# A helical minibinder on a Pseudomonas DUF2513 protein

The target is a DUF2513 domain-containing protein from Pseudomonas. The surface that the binder covers runs from the side of a helix across a series of loops, mixing glutamates with small nonpolar patches and exposed backbone. The binder, 73 residues long, meets it mainly with its first and second helices.

Target sequence: MKLDKDLVREILLVVEASEEDPRASISLVVEGKTPMVISYHVMLLHEAGLLVGQSHNHLGPGGFIWEPKHLTYRGHEFLDTVRDGEVWRRTKAGAEKAGVAGLGVLLELGKAYGKEVLKEKLGIELS

Starting binder: SPLPPAEFARSVAVLRRTVRVFARTKGVSPPEGVDRLRPTMIAHLQYRDRLTLAQARAVVDEAYRAVEREAAQ

The predicted pose of the binder on its target:
């Protein structure tokens, strides 16, 4: 299953928008996405340390259910970086130019373009 | 067959929360949110909770009625 970059960002936004107990699993639904695709991305984001997720292997056909709980510190930092539409556009374009489909490089590109856009907007040098 | 009342009420409550977050994120009313999410919510309930199509439709229909009542207040 290929990584859906826009879904990565959408999941983080939805988890951030939750006002429920952060210890509770979120029943995550994204318009037009199957539960299996959602669970796959939640599993990867948990593995990458951007959110705390939980496997519910006793639910669903074949036992593949992953639900997010809350964003981690790193998850908040990444989301704040790529929340900006220009940063996100450059991040996706950079990943495609480099021929990169992996989440790890996507995160590194987000950091790099985030710094670049911030320097442009503020006219300052960031270390 | 129908869901036990407590399970039905719990499923409806979960969907209402999901719809509230969706509606806030997309800038639409909760009733419009249920209308847009209906096929996705049905598929979600069948996959996650192993509901029959009839059971999933009943939960989604009640979630819609609940958000309509709330919006009318």
């Amino acid at each position: 299953m290929k990584l859906d970059k826009d879904l990565v960002r959408e999941i983080l936004l939805v988890v951030e928008a939750s006002e429920e107990d952060p210890r509770a699993s979120i029943s995550l639904v994204v318009e037009g996405k199957t539960p299996m695709v959602i669970s796959y991305h939640v599993m990867l984001l948990h593995e990458a340390g951007l959110l705390v997720g939980q496997s519910h292997n006793h639910l669903g056909p074949g036992g593949f259910i992953w639900e997010p709980k809350h964003l981690t510190y790193r998850g908040h930092e990444f989301l704040d970086t790529v929340r900006d539409g220009e940063v996100w556009r450059r991040t996706k374009a950079g990943a495609e130019k480099a021929g990169v489909a992996g989440l790890g490089v996507l995160l590194e590109l987000g950091k790099a373009y985030g710094k670049e856009v911030l320097k442009e907007k503020l006219g300052i040098e960031l270390s | 067959s129908p869901l036990p009342p407590a399970e039905f009420a719990r499923s409806v409550a979960v969907l209402r929360r999901t719809v509230r977050v969706f509606a806030r994120t997309k800038g639409v009313s909760p009733p419009e949110g249920v209308d847009r999410l209906r096929p996705t919510m049905i598929a979600h309930l069948q996959y996650r909770d192993r509901l029959t199509l009839a059971q999933a439709r009943a939960v989604v229909d009640e979630a819609y009625r609940a958000v309509e009542r709330e919006a009318a207040q």

All structures and changes in binding described here are computed predictions, not laboratory measurements. Each trial makes one edit to the template, the best binder so far, and is compared with it.

## The second helix and the target's loops

Predicted affinity following His44Val turns out far lower. In the template, His44 on the binder's second helix hydrogen-bonds to target Ser27 and rests against target Val29. Valine is shorter, has no polar group and suits a helix less well. The variant cannot be placed reliably on the target, so its contacts are unknown, and histidine stays.

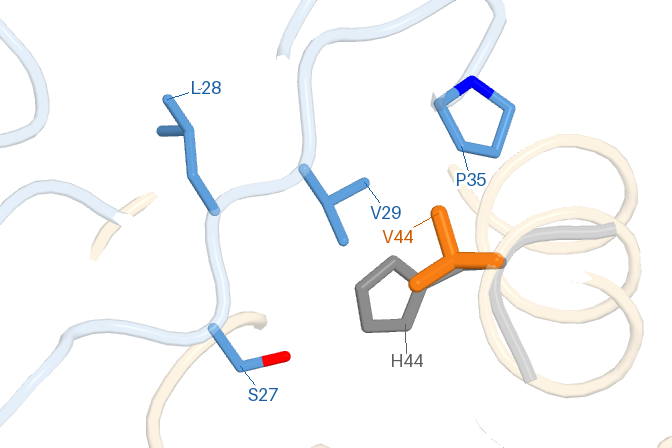
His44Val beside target Ser27, Leu28, Val29 and Pro35, with the old side chain gray, the new one orange and the target's residues blue. These views use one predicted model apiece and draw its polar contacts as dashes; a bond that most other predictions lack is treated as absent in the text.

The Arg48Asp variant's engagement with the target is expected to fade sharply. Arg48, a turn farther along, forms a salt bridge with target Glu67, lies against target Leu59 and Ile65, and shares a backbone hydrogen bond with target Gly60. Aspartate yields no dependable bound structure, plausibly because it puts a short, negative side chain where a long, positive one meets a glutamate. The edit is dropped.

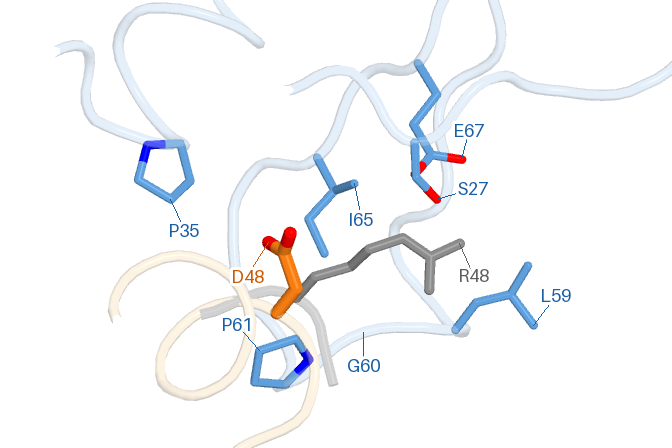
Arg48Asp among target residues including Leu59, Gly60, Ile65 and Glu67.

## From the first helix into the second

Think of Arg24Asp as a predicted downgrade to binding. Arg24, on the binder's first helix, hydrogen-bonds to the backbone of target Ala17, whereas aspartate finds no lasting partner and may be repelled by the acidic surroundings. Binder Arg17 gains a salt bridge with target Glu20, but this evidently does not compensate, and the template stands.

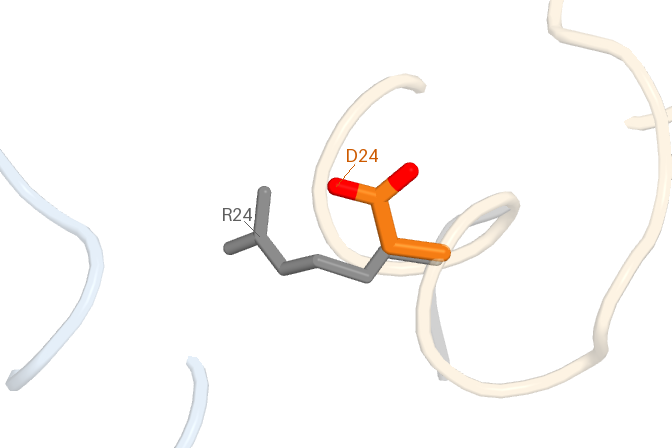
Arg24Asp, with the old binder laid onto the new pose and no target residue near enough to draw.

If Pro31Leu goes ahead, the template is predicted to be outperformed as a binder. Neither proline nor leucine at this position, early in the binder's second helix, keeps in touch with the target, so the contacts do not explain the gain. Leucine may steady the helix, since it has the backbone amide hydrogen that proline lacks. The variant becomes the template.

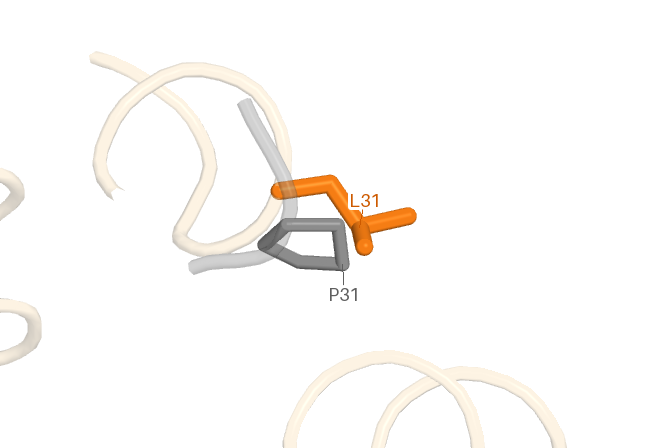
Pro31Leu, with no target residue close enough to be shown.

## Along the second helix and the loop beyond

Computed affinity after Arg36Ala proves far lower. Binder Arg36 lies along target Glu31 and forms a salt bridge with it, while alanine is uncharged and only grazes it. Binder Thr40 picks up contact with target Val29, but losing both packing and charge pairing appears to matter more. Arginine is retained.

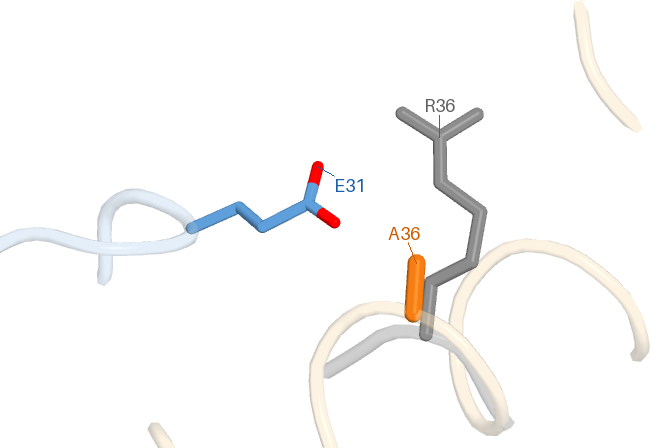
Arg36Ala opposite target Glu31.

The Arg36Tyr variant's modelled engagement with the target falls steeply. Tyrosine offers bulk and a hydroxyl group, but it cannot reproduce arginine's salt bridge with target Glu31. No trustworthy arrangement of the complex emerges, which suggests that size alone does not satisfy this position. The template is unchanged.

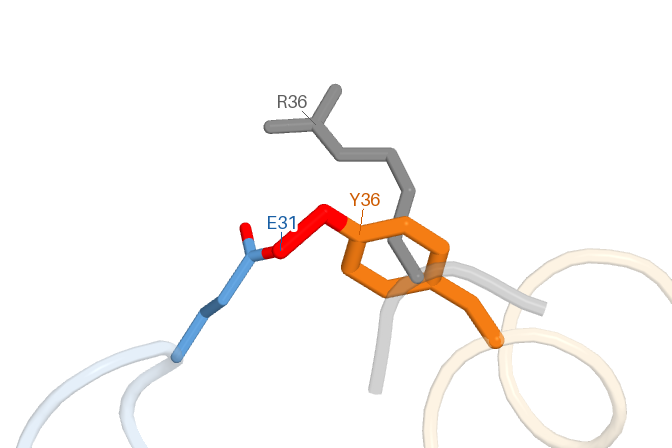
Arg36Tyr beside target Glu31.

His44Gln amounts to a downgrade in predicted binding. In the present template, histidine rests against target Ser27 and Val29. Glutamine keeps the Val29 contact, reaches target Pro35 and hydrogen-bonds to the backbone of target Leu28. Binder Thr40 and Tyr47 also gain contacts, but binder Arg48 loses its hold on target Leu59 and Gly60. Histidine's flat ring may seat the helix better than either glutamine or valine, and it is kept.

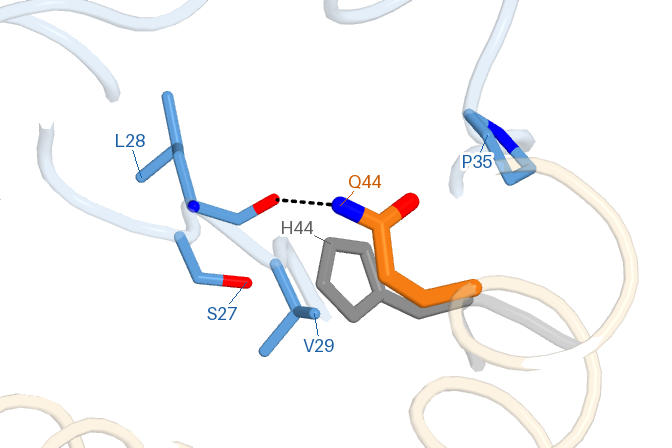
His44Gln with target Ser27, Leu28, Val29 and Pro35.

If Tyr47Lys is made, the template is expected to remain much the better binder. Binder Tyr47 fits against target Pro35, Pro61 and Ile65 and hydrogen-bonds to the backbone of target Phe64. Lysine retains only the Pro35 contact, and binder Arg48 trades target Leu59 and Gly60 for a hydrogen bond to target Ser27. A flexible, charged chain seems a poor substitute for a ring in this largely nonpolar site.

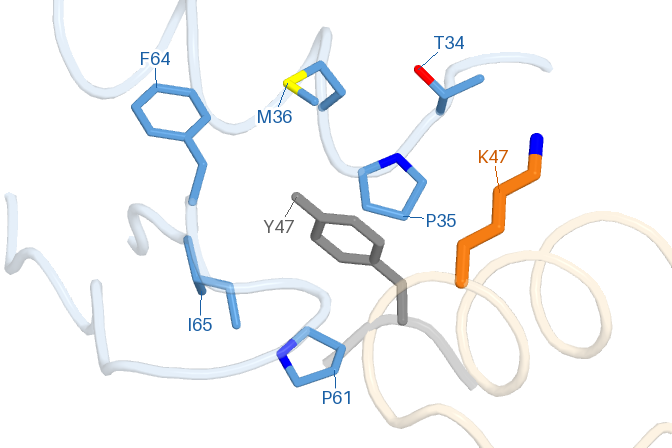
Tyr47Lys among target residues including Pro35, Met36, Pro61, Phe64 and Ile65.

Affinity following Arg36Met is computed to be far lower. Methionine still lies against target Glu31, as arginine does, but forms no salt bridge. Taken with alanine and tyrosine, this points to the positive charge as the likely requirement, since packing survives here and the loss is nonetheless large. Arg36 stays in the binder.

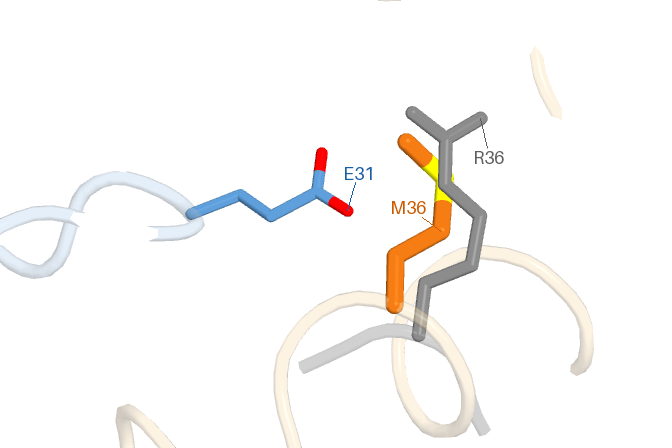
Arg36Met next to target Glu31.

The Arg50Ser variant's engagement with the target is predicted to hold roughly steady. Arg50, in the loop after the binder's second helix, hydrogen-bonds to the backbone of target Gly60, which serine scarcely reaches. Elsewhere, binder Arg24 gains contact with target Glu19, and binder Tyr47 with target Met36. The lost bond may be minor, or offset by these gains. The edit is not carried forward.

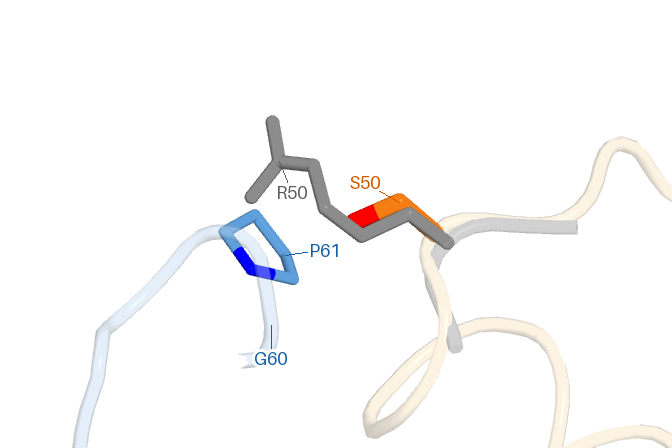
Arg50Ser near target Gly60 and Pro61.

Think of Leu37Pro as a severe downgrade to modelled binding. Binder Leu37 covers target Val29 and Glu31, while the proline variant has no reliably predicted position on the target. Proline within a helix interrupts backbone hydrogen bonding, so it probably disturbs the neighbouring interface residues as well as removing leucine's packing. Leucine remains.

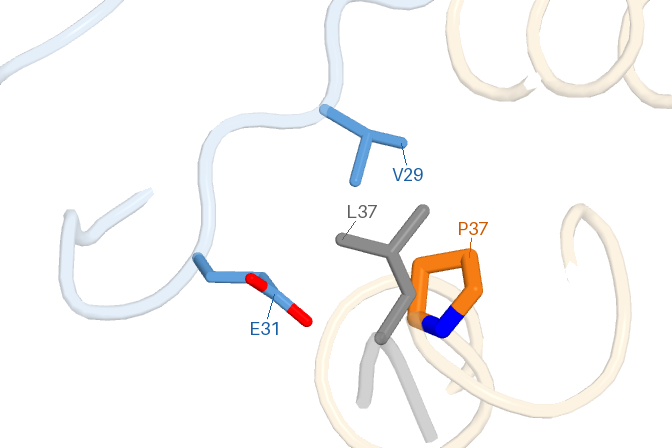
Leu37Pro facing target Val29 and Glu31.

Should Tyr47Trp go ahead, the template is predicted to be the better binder by a wide margin. Tryptophan still meets target Pro35, Pro61 and Ile65, but the hydrogen bond to the backbone of target Phe64 disappears. Binder Arg48 also loses contact with target Gly60 and Ile65. An aromatic ring is apparently not enough: the site may need tyrosine's hydroxyl, its narrower shape, or both.

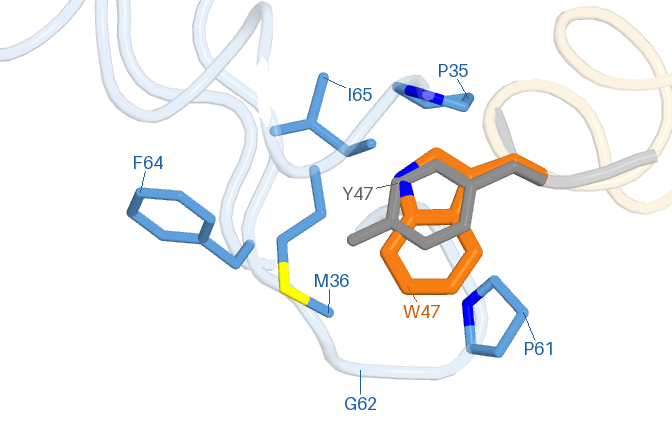
Tyr47Trp with target residues including Pro35, Pro61, Phe64 and Ile65.

## Around target Glu20 and Pro35

Predicted affinity with Arg17Trp comes out lower. In the template, Arg17 on the first helix lies against target Glu20 and pairs with its charge. Tryptophan settles instead on target Ser18 and Ile26, while binder Thr18 loses its hydrogen bond to the backbone of target Ser27 and binder Leu37 parts from target Val29. The new packing seems not to repay these losses, and the edit is set aside.

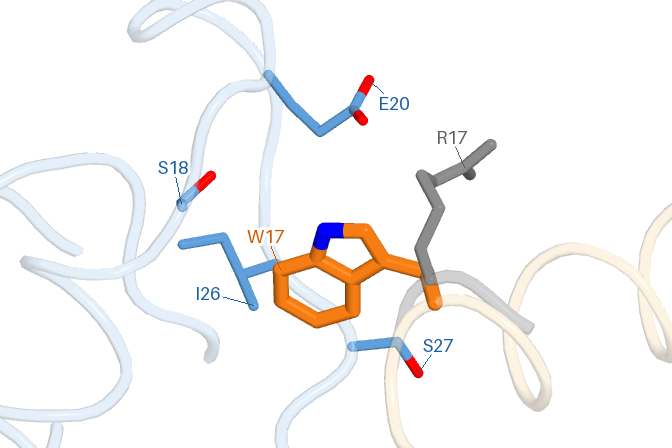
Arg17Trp with target Ser18, Glu20, Ile26 and Ser27.

The Arg17Ile variant's engagement with the target is expected to weaken. Isoleucine preserves contact with target Glu20 but gives up the salt bridge, with no changes seen elsewhere. Both uncharged replacements thus suggest that the charge pair contributes, and the binder keeps Arg17.

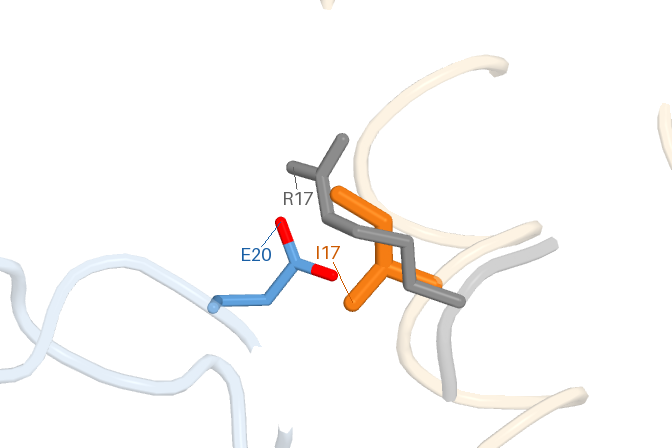
Arg17Ile beside target Glu20.

Tyr47Leu represents a large downgrade to computed binding. Leucine touches target Pro35 but loses tyrosine's contacts with target Pro61, Ile65 and Phe64. Other contacts along the second helix rearrange, with binder Arg48 leaving target Leu59 and Gly60. Lysine, tryptophan and leucine all lack the bond to Phe64 and all disturb Arg48, so tyrosine may both anchor this region and position its neighbour. It stays in the template.

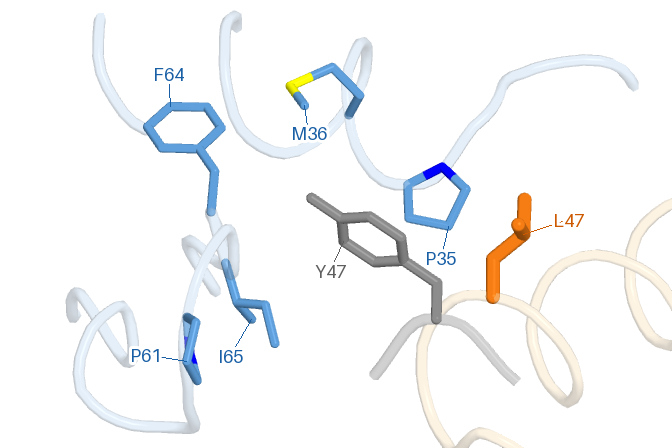
Tyr47Leu among target Pro35, Met36, Pro61, Phe64 and Ile65.

## The contact face of the first helix

If Thr25Arg goes ahead, the template is expected to be surpassed as a binder. Binder Thr25 only brushes target Glu10 and Ala17. Arginine forms a salt bridge with Glu10 and lays its long chain across Leu13, Val14 and Ala17 of the same target helix. This match of a charged tip to an acid and a hydrocarbon stem to a nonpolar patch appears to outweigh the contacts lost between binder Val21 and target Val14, and between binder Arg48 and target Gly60. The edit joins Pro31Leu in the template.

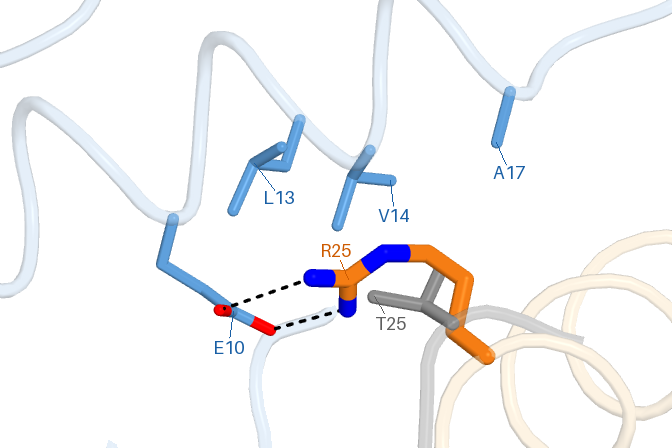
Thr25Arg with target Glu10, Leu13, Val14 and Ala17.

Modelled affinity following Thr18Ile turns out higher. In the current template, Thr18 rests on target Val29, and isoleucine extends that contact to target Ser27. Binder Ala43 also meets target Pro35, although binder His44 loses a hydrogen bond to Ser27. Isoleucine keeps threonine's branched shape while adding nonpolar surface, which probably fills the space against this loop more fully. The edit is carried forward.

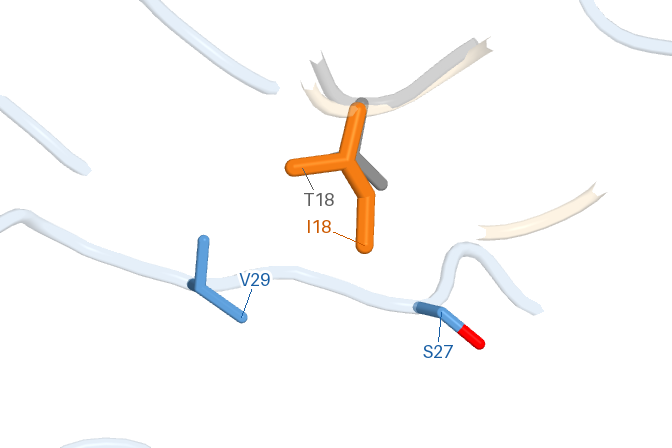
Thr18Ile against target Ser27 and Val29.

The Arg25His variant's predicted engagement with the target fades. Histidine touches target Glu10 and Leu13, but an ordinary hydrogen bond replaces the salt bridge, and it no longer reaches target Val14 or Ala17. Binder Val21 and Leu37 gain some packing without making up the difference. Like threonine, histidine probably lacks the length and dependable charge that suit this site, so arginine is retained.

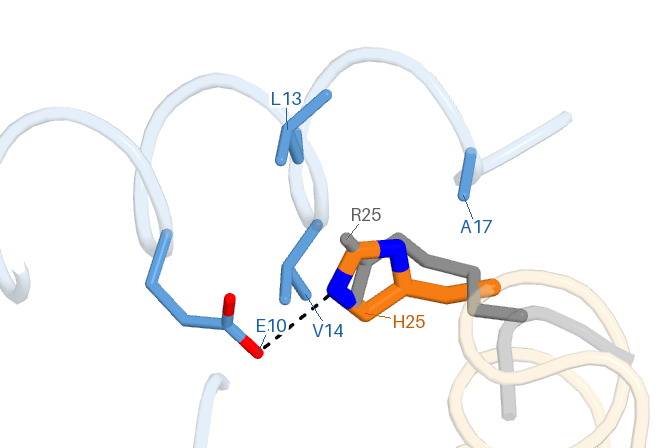
Arg25His beside target Glu10, Leu13, Val14 and Ala17.

Think of Arg24Lys as a roughly neutral edit for predicted binding. Binder Arg24 now forms a salt bridge with target Glu19 as well as its hydrogen bond to the backbone of target Ala17. Lysine keeps only the salt bridge. Set beside the loss with aspartate on an earlier template, this suggests that positive charge matters more here than the backbone bond. The template keeps arginine.

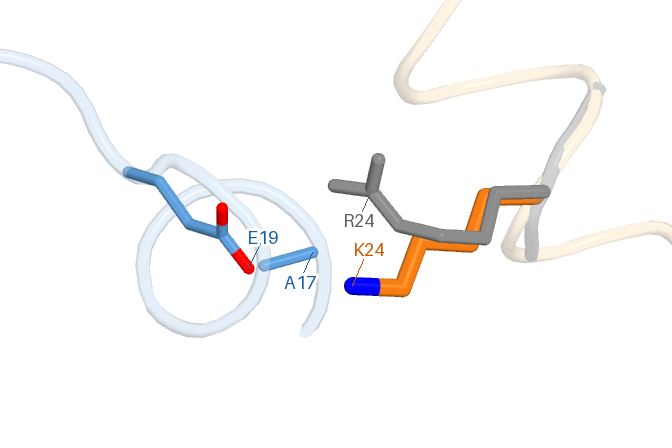
Arg24Lys near target Ala17 and Glu19.

## The interface as a whole

The best design carries Thr18Ile, Thr25Arg and Pro31Leu. It is predicted to bind far better than the starting design, and its interface is modelled with confidence.

Final binder: SPLPPAEFARSVAVLRRIVRVFARRKGVSPLEGVDRLRPTMIAHLQYRDRLTLAQARAVVDEAYRAVEREAAQ

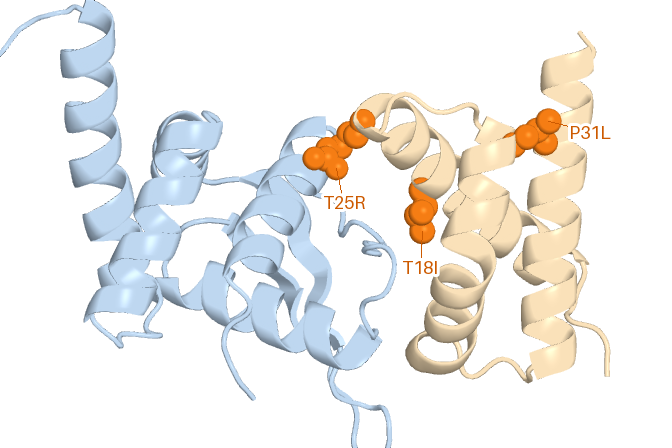
The whole final complex, with the target pale blue, the binder pale orange and the side chains that differ from the start as orange spheres.

The predictions favor a binder that meets the target's glutamates with long, positive side chains. Binder Arg36, facing target Glu31, and binder Arg48, facing target Glu67, are the costliest of these to replace. Binder Arg17 and Arg25 add pairings with target Glu20 and Glu10, respectively, and either arginine or lysine serves at position 24, opposite target Glu19. Position 50 tolerates serine.

Between the charges, the predictions favor a close fit. On the binder, that means tyrosine at 47 for both nonpolar packing and a bond to the target's backbone, and histidine at 44 and isoleucine at 18 against target Ser27 and Val29. Leucine is preferred to proline at 37, and also at 31, away from direct contact. The changes to avoid are acidic residues facing the target's glutamates, neutral replacements for the salt-bridging arginines, substitutes for Tyr47 that copy only part of its chemistry, and proline in the second helix.